Side-chain replacements in an antibody Fv designed against glycine cleavage system H protein

The target is the glycine cleavage system H protein of Herpetosiphon aurantiacus: MSNVPHELLYTKEHEWVRIDGNSAVVGITEHAQRELGDVVFVELPDVGKSFEVGEPFGTVESVKAVSEIYAPLSGEITEINNEVVDSPELVNEDPYGEGWLAKFSFTTAPSGLLSAAEYERYINDEANK

The starting Fv, numbered sequentially along its heavy (H:) and light (L:) chains, is: VH: EVQLQESGPGLAKPSQTLSLTCSVTGSSVTSNSWNWIRKFPGNKLEYMGYISDFGDTDYNPSLKSQISITRDTSKNHYYLQLNSVTTEDTATYYCARRSLRRNAMDVWGTGTTVTVSS VL: DIVLTQSPASLPVSLGQRATISCRASKSDNDLIHIFIHWYQQKPGQPPKPLIYLVDYLFSGVPARFSGSGSGTDFTLNIHPVEEEDAATYYCQHSFLTPFTFGGGTKLEIK

The two are predicted to dock like this:
């Protein structure tokens, strides 16, 4: 049973988003880290780089797979989690906390993201395929 | 149990800087979001701003030229500074924690009333 | 800024009846505001007390006679059955984009 925090927003690519003022914190969901298995490498962009919604901004590599991480909104990277780069297992251990990946600033309000209920329904529907 | 307690002057004069302290026990000011809200005469609530778990601040645009929110992690306090107050800043000031998990103000201080008058 | 309009401003209710309080958000192109609506209760001389978060989740210790609902721009707080201790002012609030805003309040009175 996946932990899907009610206060976050989600993508179908398994990113979570915490909106805070004009900024957003982004990571991958508990569901995603469980599907990936043990994370061994995280690649994140330089601070100051801009992305459009849906554009890959980083990668997560596990013992099983390499997966791209997609920008959940259009914005500029203002901070990256260097602790996850140094200790990738934080993505597995605390995906919604210390396992956060990047912080974005934005001027265009995000839209089209999923609520927790919508995301939970989405991952349950995927599991039944 | 998480508790918040405001302290500061009950009276200020126009053009002065208002400084308030929120003392926090039972939770670290480096977790969750730490907010200031004020209630005007007439019972209107106004959100003033916050300092985040990351230490970033965001302020109501109507106050941006006057307001500063800071914290002291060793004392587990956070602060409101409001410059150049007027009689329209007369209000009850609350500090409040906004839970990251619930996104709502889940713990409030008891409030401190500040009157701004000549 | 998103404006939250509460109605009614004053709500007299008999003990044991239903109280229904409305909160309407100003229209926006953004489709996410409907998730981040909260409700607070405030009694004279006390700070606001959280009741409901994220539209319809009850805070721990809040009686089940309180409930929230809504979507889009229209949200409600229901109290059924109303008890004497429910006499208070109720505020809705949004926390999606800054500045966060509060509704103007609804004063519930027991008649």
């Amino acid at each position: 049973m996946s932990n899907v925090p009610h206060e976050l927003l989600y993508t179908k690519e398994h990113e979570w988003v915490r909106i805070d003022g004009n900024s957003a914190v982004v990571g991958i969901t508990e569901h995603a880290q469980r599907e990936l298995g043990d994370v061994v490498f995280v690649e994140l962009p330089d601070v100051g780089k801009s992305f459009e919604v849906g554009e890959p901004f980083g990668t997560v590599e596990s013992v099983k797979a390499v997966s791209e991480i997609y920008a959940p909104l259009s914005g500029e990277i203002t901070e990256i989690n260097n602790e996850v780069v140094d200790s990738p297992e934080l993505v597995n251990e605390d995906p919604y906390g210390e396992g956060w990946l990047a912080k974005f600033s934005f001027t265009t309000a995000p839209s089209g993201l999923l609520s927790a209920a919508e995301y939970e329904r989405y991952i349950n529907d995927e599991a039944n395929k | 149990e998480v508790q918040l307690q405001e302290s500061g002057p009950g009276l200020a004069k126009p053009s002065q800087t208002l400084s308030l302290t929120c003392s926090v026990t039972g939770s670290s000011v480096t977790s969750n979001s730490w907010n200031w809200i004020r209630k005007f005469p007439g019972n209107k609530l106004e959100y003033m701003g916050y300092i985040s778990d990351f230490g970033d601040t965001d302020y109501n645009p109507s106050l941006k030229s006057q307001i500063s929110i800071t914290r002291d992690t060793s004392k587990n306090h956070y602060y409101l500074q409001l410059n150049s107050v007027t009689t329209e800043d007369t209000a009850t000031y609350y500090c409040a924690r906004r839970s990251l998990r619930r996104n709502a103000m889940d713990v409030w201080g008891t409030g401190t009333t500040v009157t701004v008058s000549s | 800024d998103i404006v939250l309009t509460q109605s009614p401003a004053s709500l007299p209710v008999s003990l044991g009846q239903r109280a229904t309080i409305s909160c309407r958000a100003s229209k926006s192109d953004n489709d996410l505001i409907h998730i981040f609506i909260h409700w607070y209760q405030q009694k004279p001389g006390q700070p606001p007390k959280p009741l409901i978060y994220l539209v319809d989740y009850l805070f721990s210790g809040v009686p089940a006679r309180f409930s929230g609902s809504g979507s889009g721009t229209d949200f409600t707080l229901n109290i059924h059955p109303v008890e004497e201790e429910d006499a208070a002012t109720y505020y809705c609030q949004h926390s999606f984009l800054t500045p966060f805003t509060f509704g103007g309040g609804t004063k519930l009175e027991i008649k």

All structures and outcomes described here are model predictions, plausible but untested by experiment.

The first step, L:L54I + L:T98V, gives a predicted loss. In CDR-L2, L:Leu54 rests against the target's His6 and Glu7 (target residues carry no prefix), whereas isoleucine, branching nearer the backbone, reaches only Glu7. L:Val98 fits more closely against Gly21, but H:Tyr50 loses its hydrogen bond to the Asp20 side chain and L:Ile35 leaves Ser115. The new packing apparently does not repay these costs, and the starting design remains the incumbent.

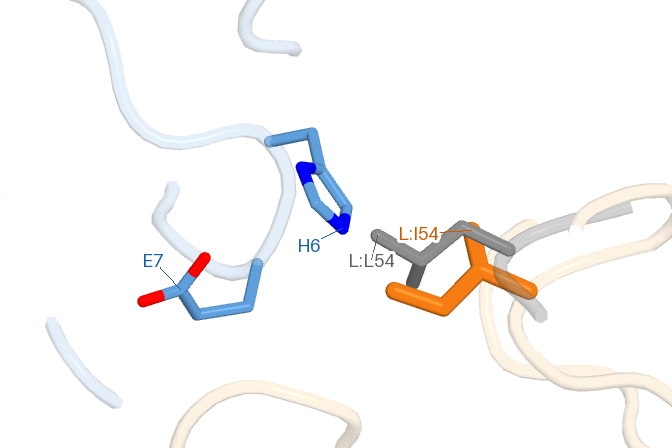
L:L54I beside His6 and Glu7, with the old side chain in gray, the new in orange and target residues in blue. Throughout, dashed lines are the polar contacts of just the one model drawn; the text goes by what most predictions agree on, which may be fewer bonds.

A large predicted loss follows from H:D58E + L:Y57T + L:F96I. Beforehand, L:Tyr57 lies against His6, while H:Asp58 grazes Gly21 and Asn22, and L:Phe96 grazes Ile19 and Pro110. The variant cannot be placed reliably, so its contacts are unknown, though threonine may be too short to reach His6.

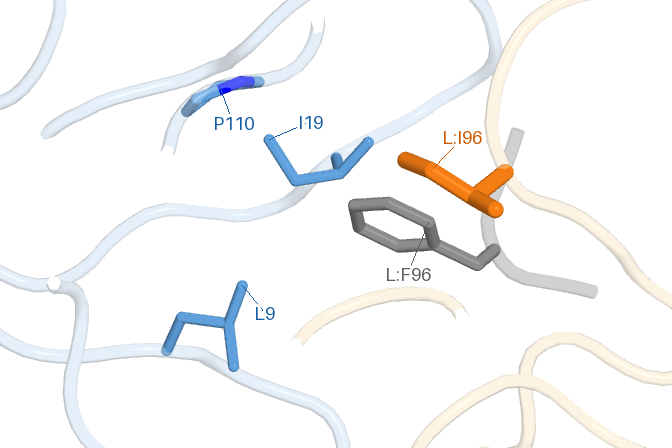
L:F96I with Leu9, Ile19 and Pro110.

H:R98Y + L:L32M likewise brings a large predicted loss, and no dependable complex emerges. H:Arg98 in CDR-H3 forms a salt bridge with Asp20 that neutral tyrosine cannot reproduce, and L:Leu32 in CDR-L1 covers Leu9. Losing the charge pair is a plausible cause, but the more flexible methionine may also contribute.

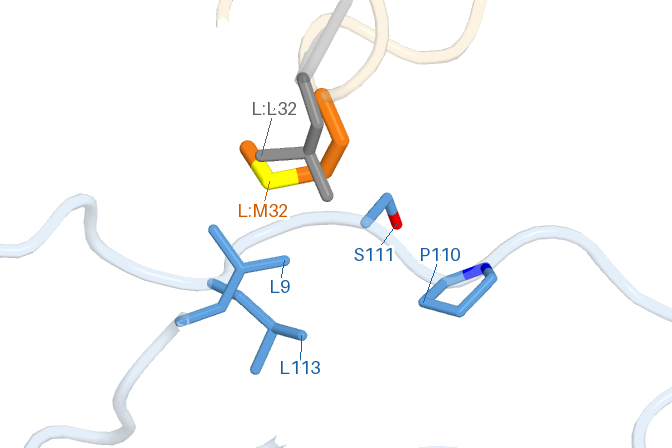
L:L32M with Leu9, Pro110, Ser111 and Leu113.

For H:R102E + L:L97R the prediction is a loss, with the binding mode left uncertain. H:Arg102 has no persistent partner on the target, whereas L:Leu97 in CDR-L3 sits against Phe106. Arginine there would bring a charge to a nonpolar contact, which may be the more disruptive change.

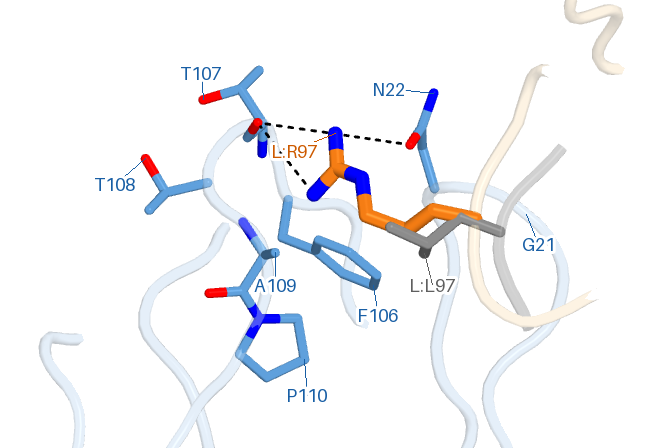
L:L97R with Phe106, Ala109, Pro110 and neighboring target residues.

L:D31E + L:L32N + L:F36Y, all in CDR-L1, yields a predicted gain and becomes the incumbent. L:Phe36 offers only nonpolar contact with Leu9, but tyrosine adds a hydroxyl that hydrogen bonds to the Glu7 backbone. L:Asn32 preserves the contact that leucine made with Leu9, L:Glu31 stays at the margin near Gly112, and L:Ile35 eases away from Ser115. The new hydrogen bond is the likeliest explanation, although the replacements are not tested separately.

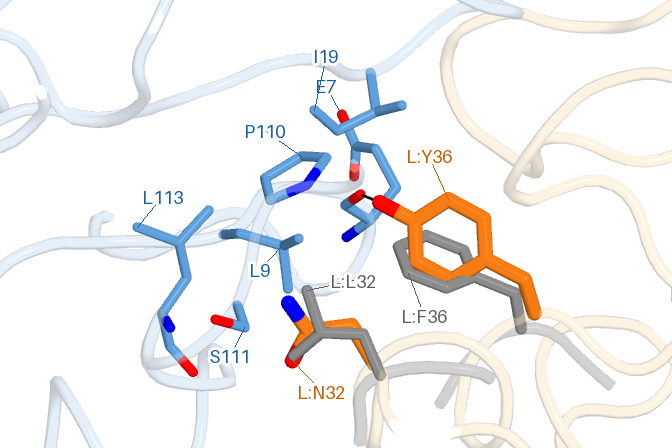
L:L32N + L:F36Y with Glu7, Leu9 and nearby target residues.

With H:D56S + H:L100A + L:Y53H, the model predicts a large loss and settles on no trustworthy arrangement. In the incumbent, H:Asp56 pairs with Lys103, H:Leu100 leans on Arg18, and the framework residue L:Tyr53 only brushes His6. Serine lacks the charge and alanine the bulk, so contacts with both basic strand residues are probably weakened together.

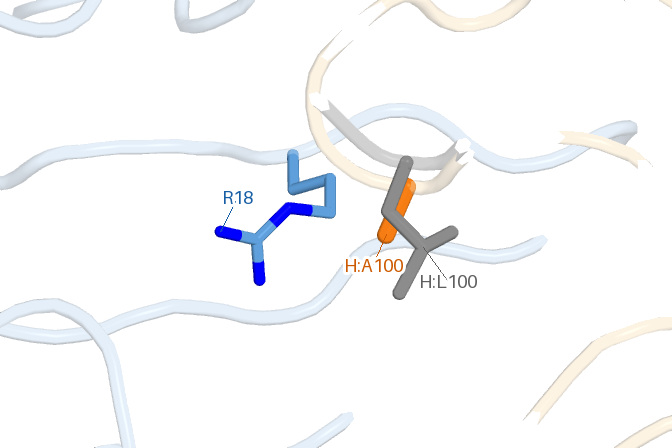
H:L100A beside Arg18.

The outcome of L:N30Y + L:Y36I is a large predicted loss. L:Asn30 hydrogen bonds to the backbone of Pro110, as L:Tyr36 does to that of Glu7. The variant's position is unresolved, but isoleucine has no polar group to offer, and a long tyrosine is unlikely to reproduce the geometry of a short amide.

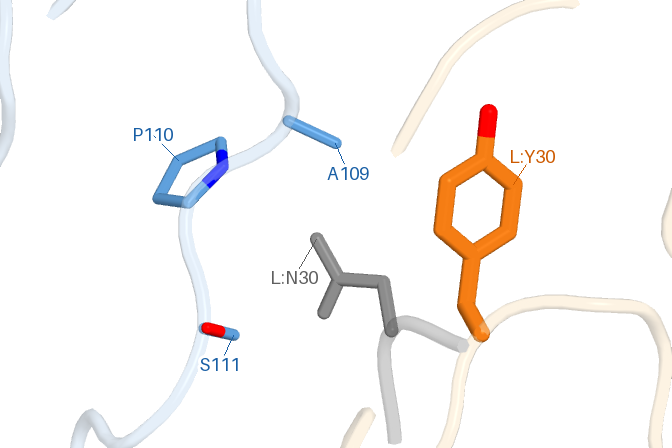
L:N30Y with Ala109, Pro110 and Ser111.

H:L100D + L:N32M + L:L54K produces a large predicted loss, without a credible docked structure. The original side chains lie against Arg18, Leu9 and the His6–Glu7 pair, respectively. Aspartate near Arg18 and lysine near Glu7 look complementary, yet each sacrifices a leucine's nonpolar surface, and the aspartate might also be repelled by Asp20.

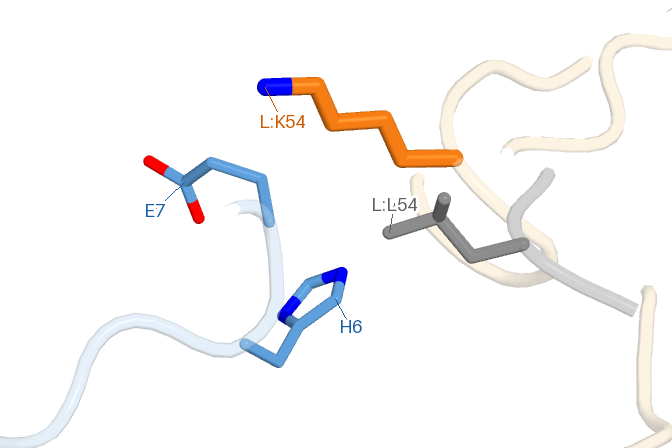
L:L54K beside His6 and Glu7.

A predicted gain comes from H:D58N + L:Y57R, and both replacements pass into the incumbent. L:Arg57 keeps tyrosine's packing against His6 and adds a hydrogen bond to it, as a long chain with a polar tip is suited to do. H:Asn58 skims Gly21 and Asn22 just as aspartate did. The contacts point to the arginine, though removing a negative charge near an acidic target may also help.

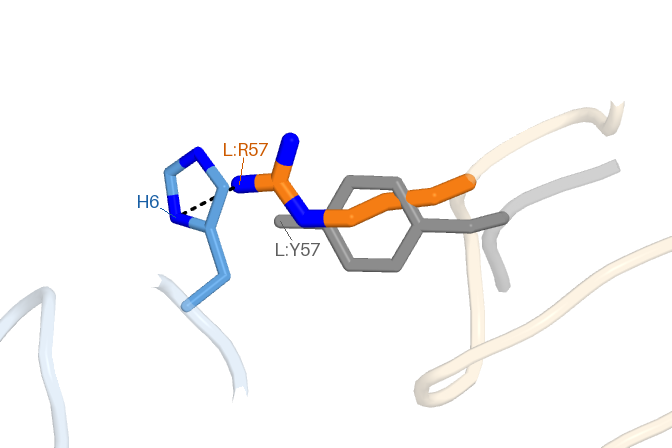
L:Y57R beside His6.

H:S52N + H:L100Y + H:R101G results in a large predicted loss. H:Asn52 hydrogen bonds to Asp20, which serine scarcely reached. H:Tyr100 does so too while retaining leucine's contact with Arg18, and L:Thr98 closes on Gly21. However, H:Arg101 forms a salt bridge with Glu7 in the incumbent, and glycine abolishes it. The added hydrogen bonds seem unable to offset this, or the extra flexibility that glycine may give CDR-H3.

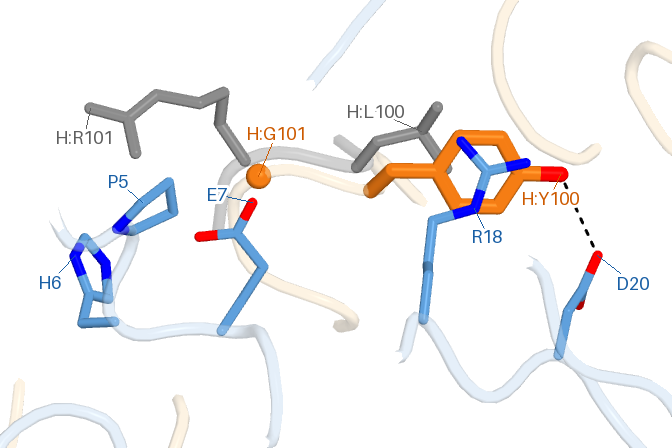
H:L100Y + H:R101G with Pro5, His6, Glu7, Arg18 and Asp20.

The pair H:R101G + L:I35L also incurs a large predicted loss. L:Leu35 lies more snugly on Ser115 than isoleucine did, but the salt bridge to Glu7 again disappears. H:Tyr50 gives up its hydrogen bonds to Asp20 and the Gly21 backbone for simple packing on Gly21, H:Ser33 picks up Asp20, and H:Phe54 leaves Trp100. The replacement shared with the previous step suggests that H:Arg101 helps hold the heavy chain in position.

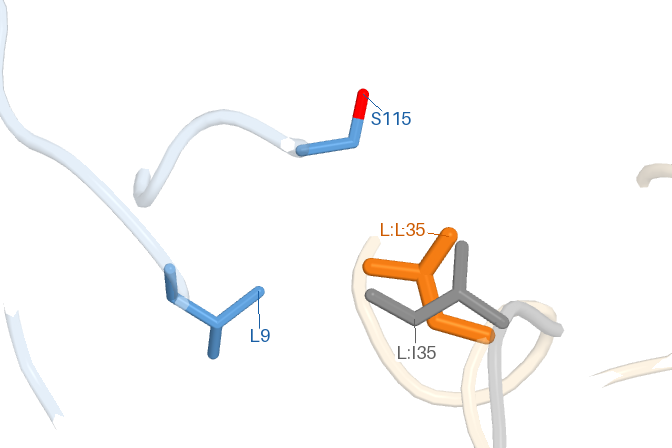
L:I35L with Leu9 and Ser115.

In CDR-H2, H:Y50K + H:D53E + H:F54W leads to a large predicted loss. H:Lys50 forms a salt bridge with Asp20, but forfeits tyrosine's packing there and its bond to the Gly21 backbone. H:Glu53 fails to keep aspartate's salt bridge with Arg18. H:Trp54 meets Glu79 and Lys103, whereas phenylalanine nestled among Val25, Glu79 and Trp100. Elsewhere H:Leu100 parts from Arg18 and L:Thr98 bonds to Asn22. The larger side chains at 53 and 54 appear to fit this surface poorly.

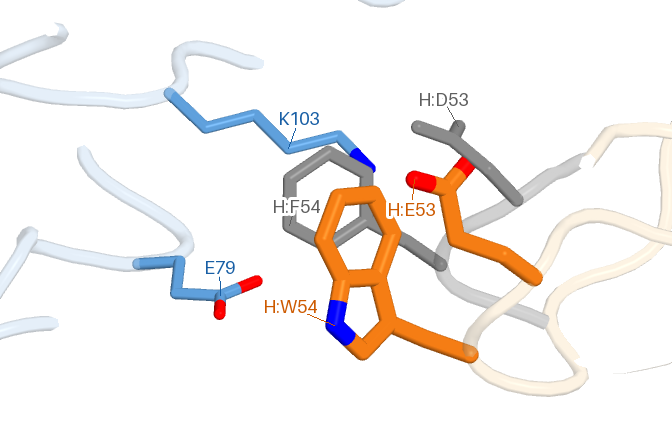
H:F54W + H:D53E with Glu79 and Lys103, the old binder superposed on the new pose.

H:R101S + L:N32S + L:F96W registers a predicted loss. H:Ser101 cannot form arginine's salt bridge with Glu7, and L:Ser32 drops asparagine's contact with Leu9. L:Trp96 covers Leu9 and Ile19, as phenylalanine already does in the incumbent, and L:Thr98 moves against Gly21. The two shortened side chains are the probable cause.

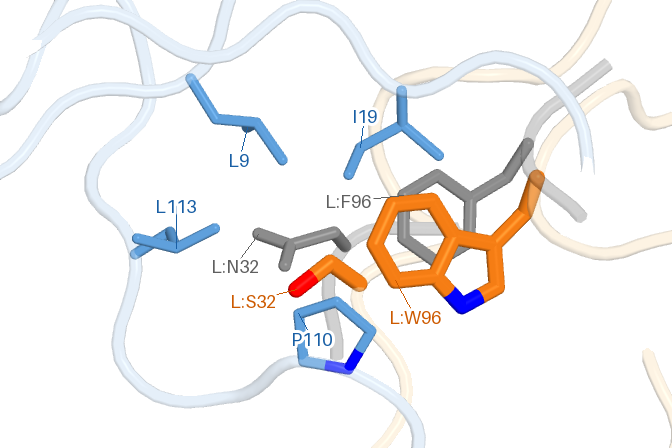
L:F96W + L:N32S with Leu9, Ile19, Pro110 and Leu113.

From H:D53E + H:F54Y + L:Y36H comes a large predicted loss, with no reliable placement of the Fv. In the incumbent, H:Asp53 pairs with Arg18 despite the nearby like charge of Asp20, a balance that a longer acid could upset. A hydroxyl at H:54 may crowd the site beside Val25 and Trp100, and histidine may fall short of the Glu7 backbone that L:Tyr36 reaches while covering Leu9. These effects cannot be separated.

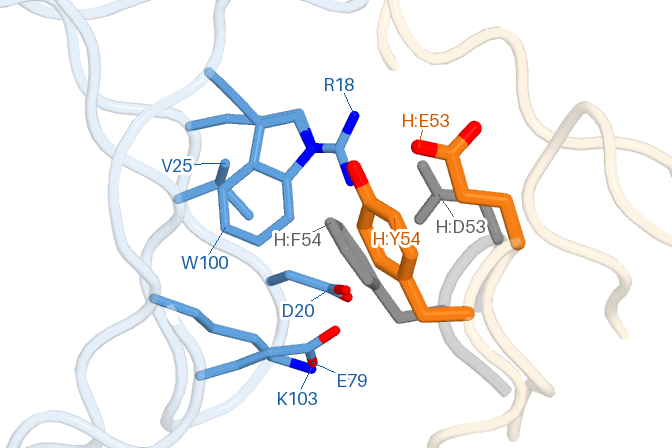
H:F54Y + H:D53E with Arg18, Asp20, Val25, Glu79, Trp100 and Lys103, the variant superposed on the earlier design's pose.

The best design thus carries H:D58N + L:D31E + L:L32N + L:F36Y + L:Y57R. It represents a large predicted gain over the start, although its modelled interface is only moderately certain. Its sequence is: VH: EVQLQESGPGLAKPSQTLSLTCSVTGSSVTSNSWNWIRKFPGNKLEYMGYISDFGDTNYNPSLKSQISITRDTSKNHYYLQLNSVTTEDTATYYCARRSLRRNAMDVWGTGTTVTVSS VL: DIVLTQSPASLPVSLGQRATISCRASKSDNENIHIYIHWYQQKPGQPPKPLIYLVDRLFSGVPARFSGSGSGTDFTLNIHPVEEEDAATYYCQHSFLTPFTFGGGTKLEIK

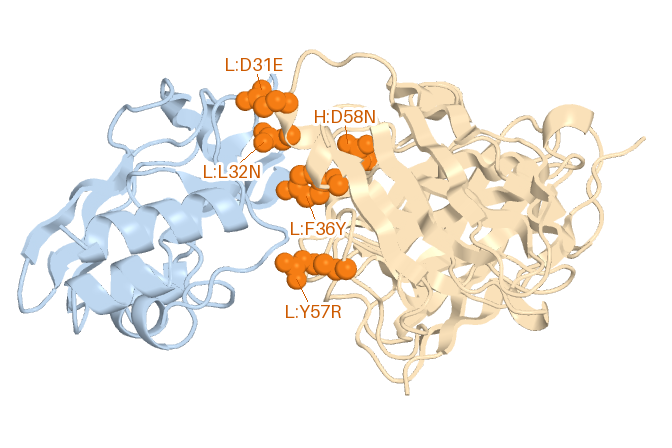
The final complex, with the target in pale blue, the binder in pale orange and side chains that differ from the start as orange spheres.

Because every step changes several residues, preferences at single positions remain inferences. On the heavy chain, the predictions favor matching the target's scattered charges, with aspartates at H:53 and H:56 for Arg18 and Lys103 and arginine at H:101 for Glu7. They also favor H:Tyr50 for Asp20 and Gly21, H:Phe54 for the patch around Val25 and Trp100, and H:Leu100 against Arg18.

On the light chain, they favor side chains that both pack and hydrogen bond: L:Tyr36 at Leu9 and the Glu7 backbone, and L:Arg57 at His6. Polar L:Asn30 and L:Glu31 bond to the backbone of Pro110 and Gly112 in the final model, and L:Asn32 adjoins Leu9. Nonpolar contact comes from L:Leu54 at His6 and Glu7, L:Phe96 at Leu9 and Ile19, and L:Leu97 at Phe106 and Ala109.

The predictions disfavor removing the arginine at H:98 or H:101, enlarging H:53 and H:54, and putting charges in place of the interface leucines. Extra polar contacts appear worthwhile against this target when the existing packing and salt bridges survive.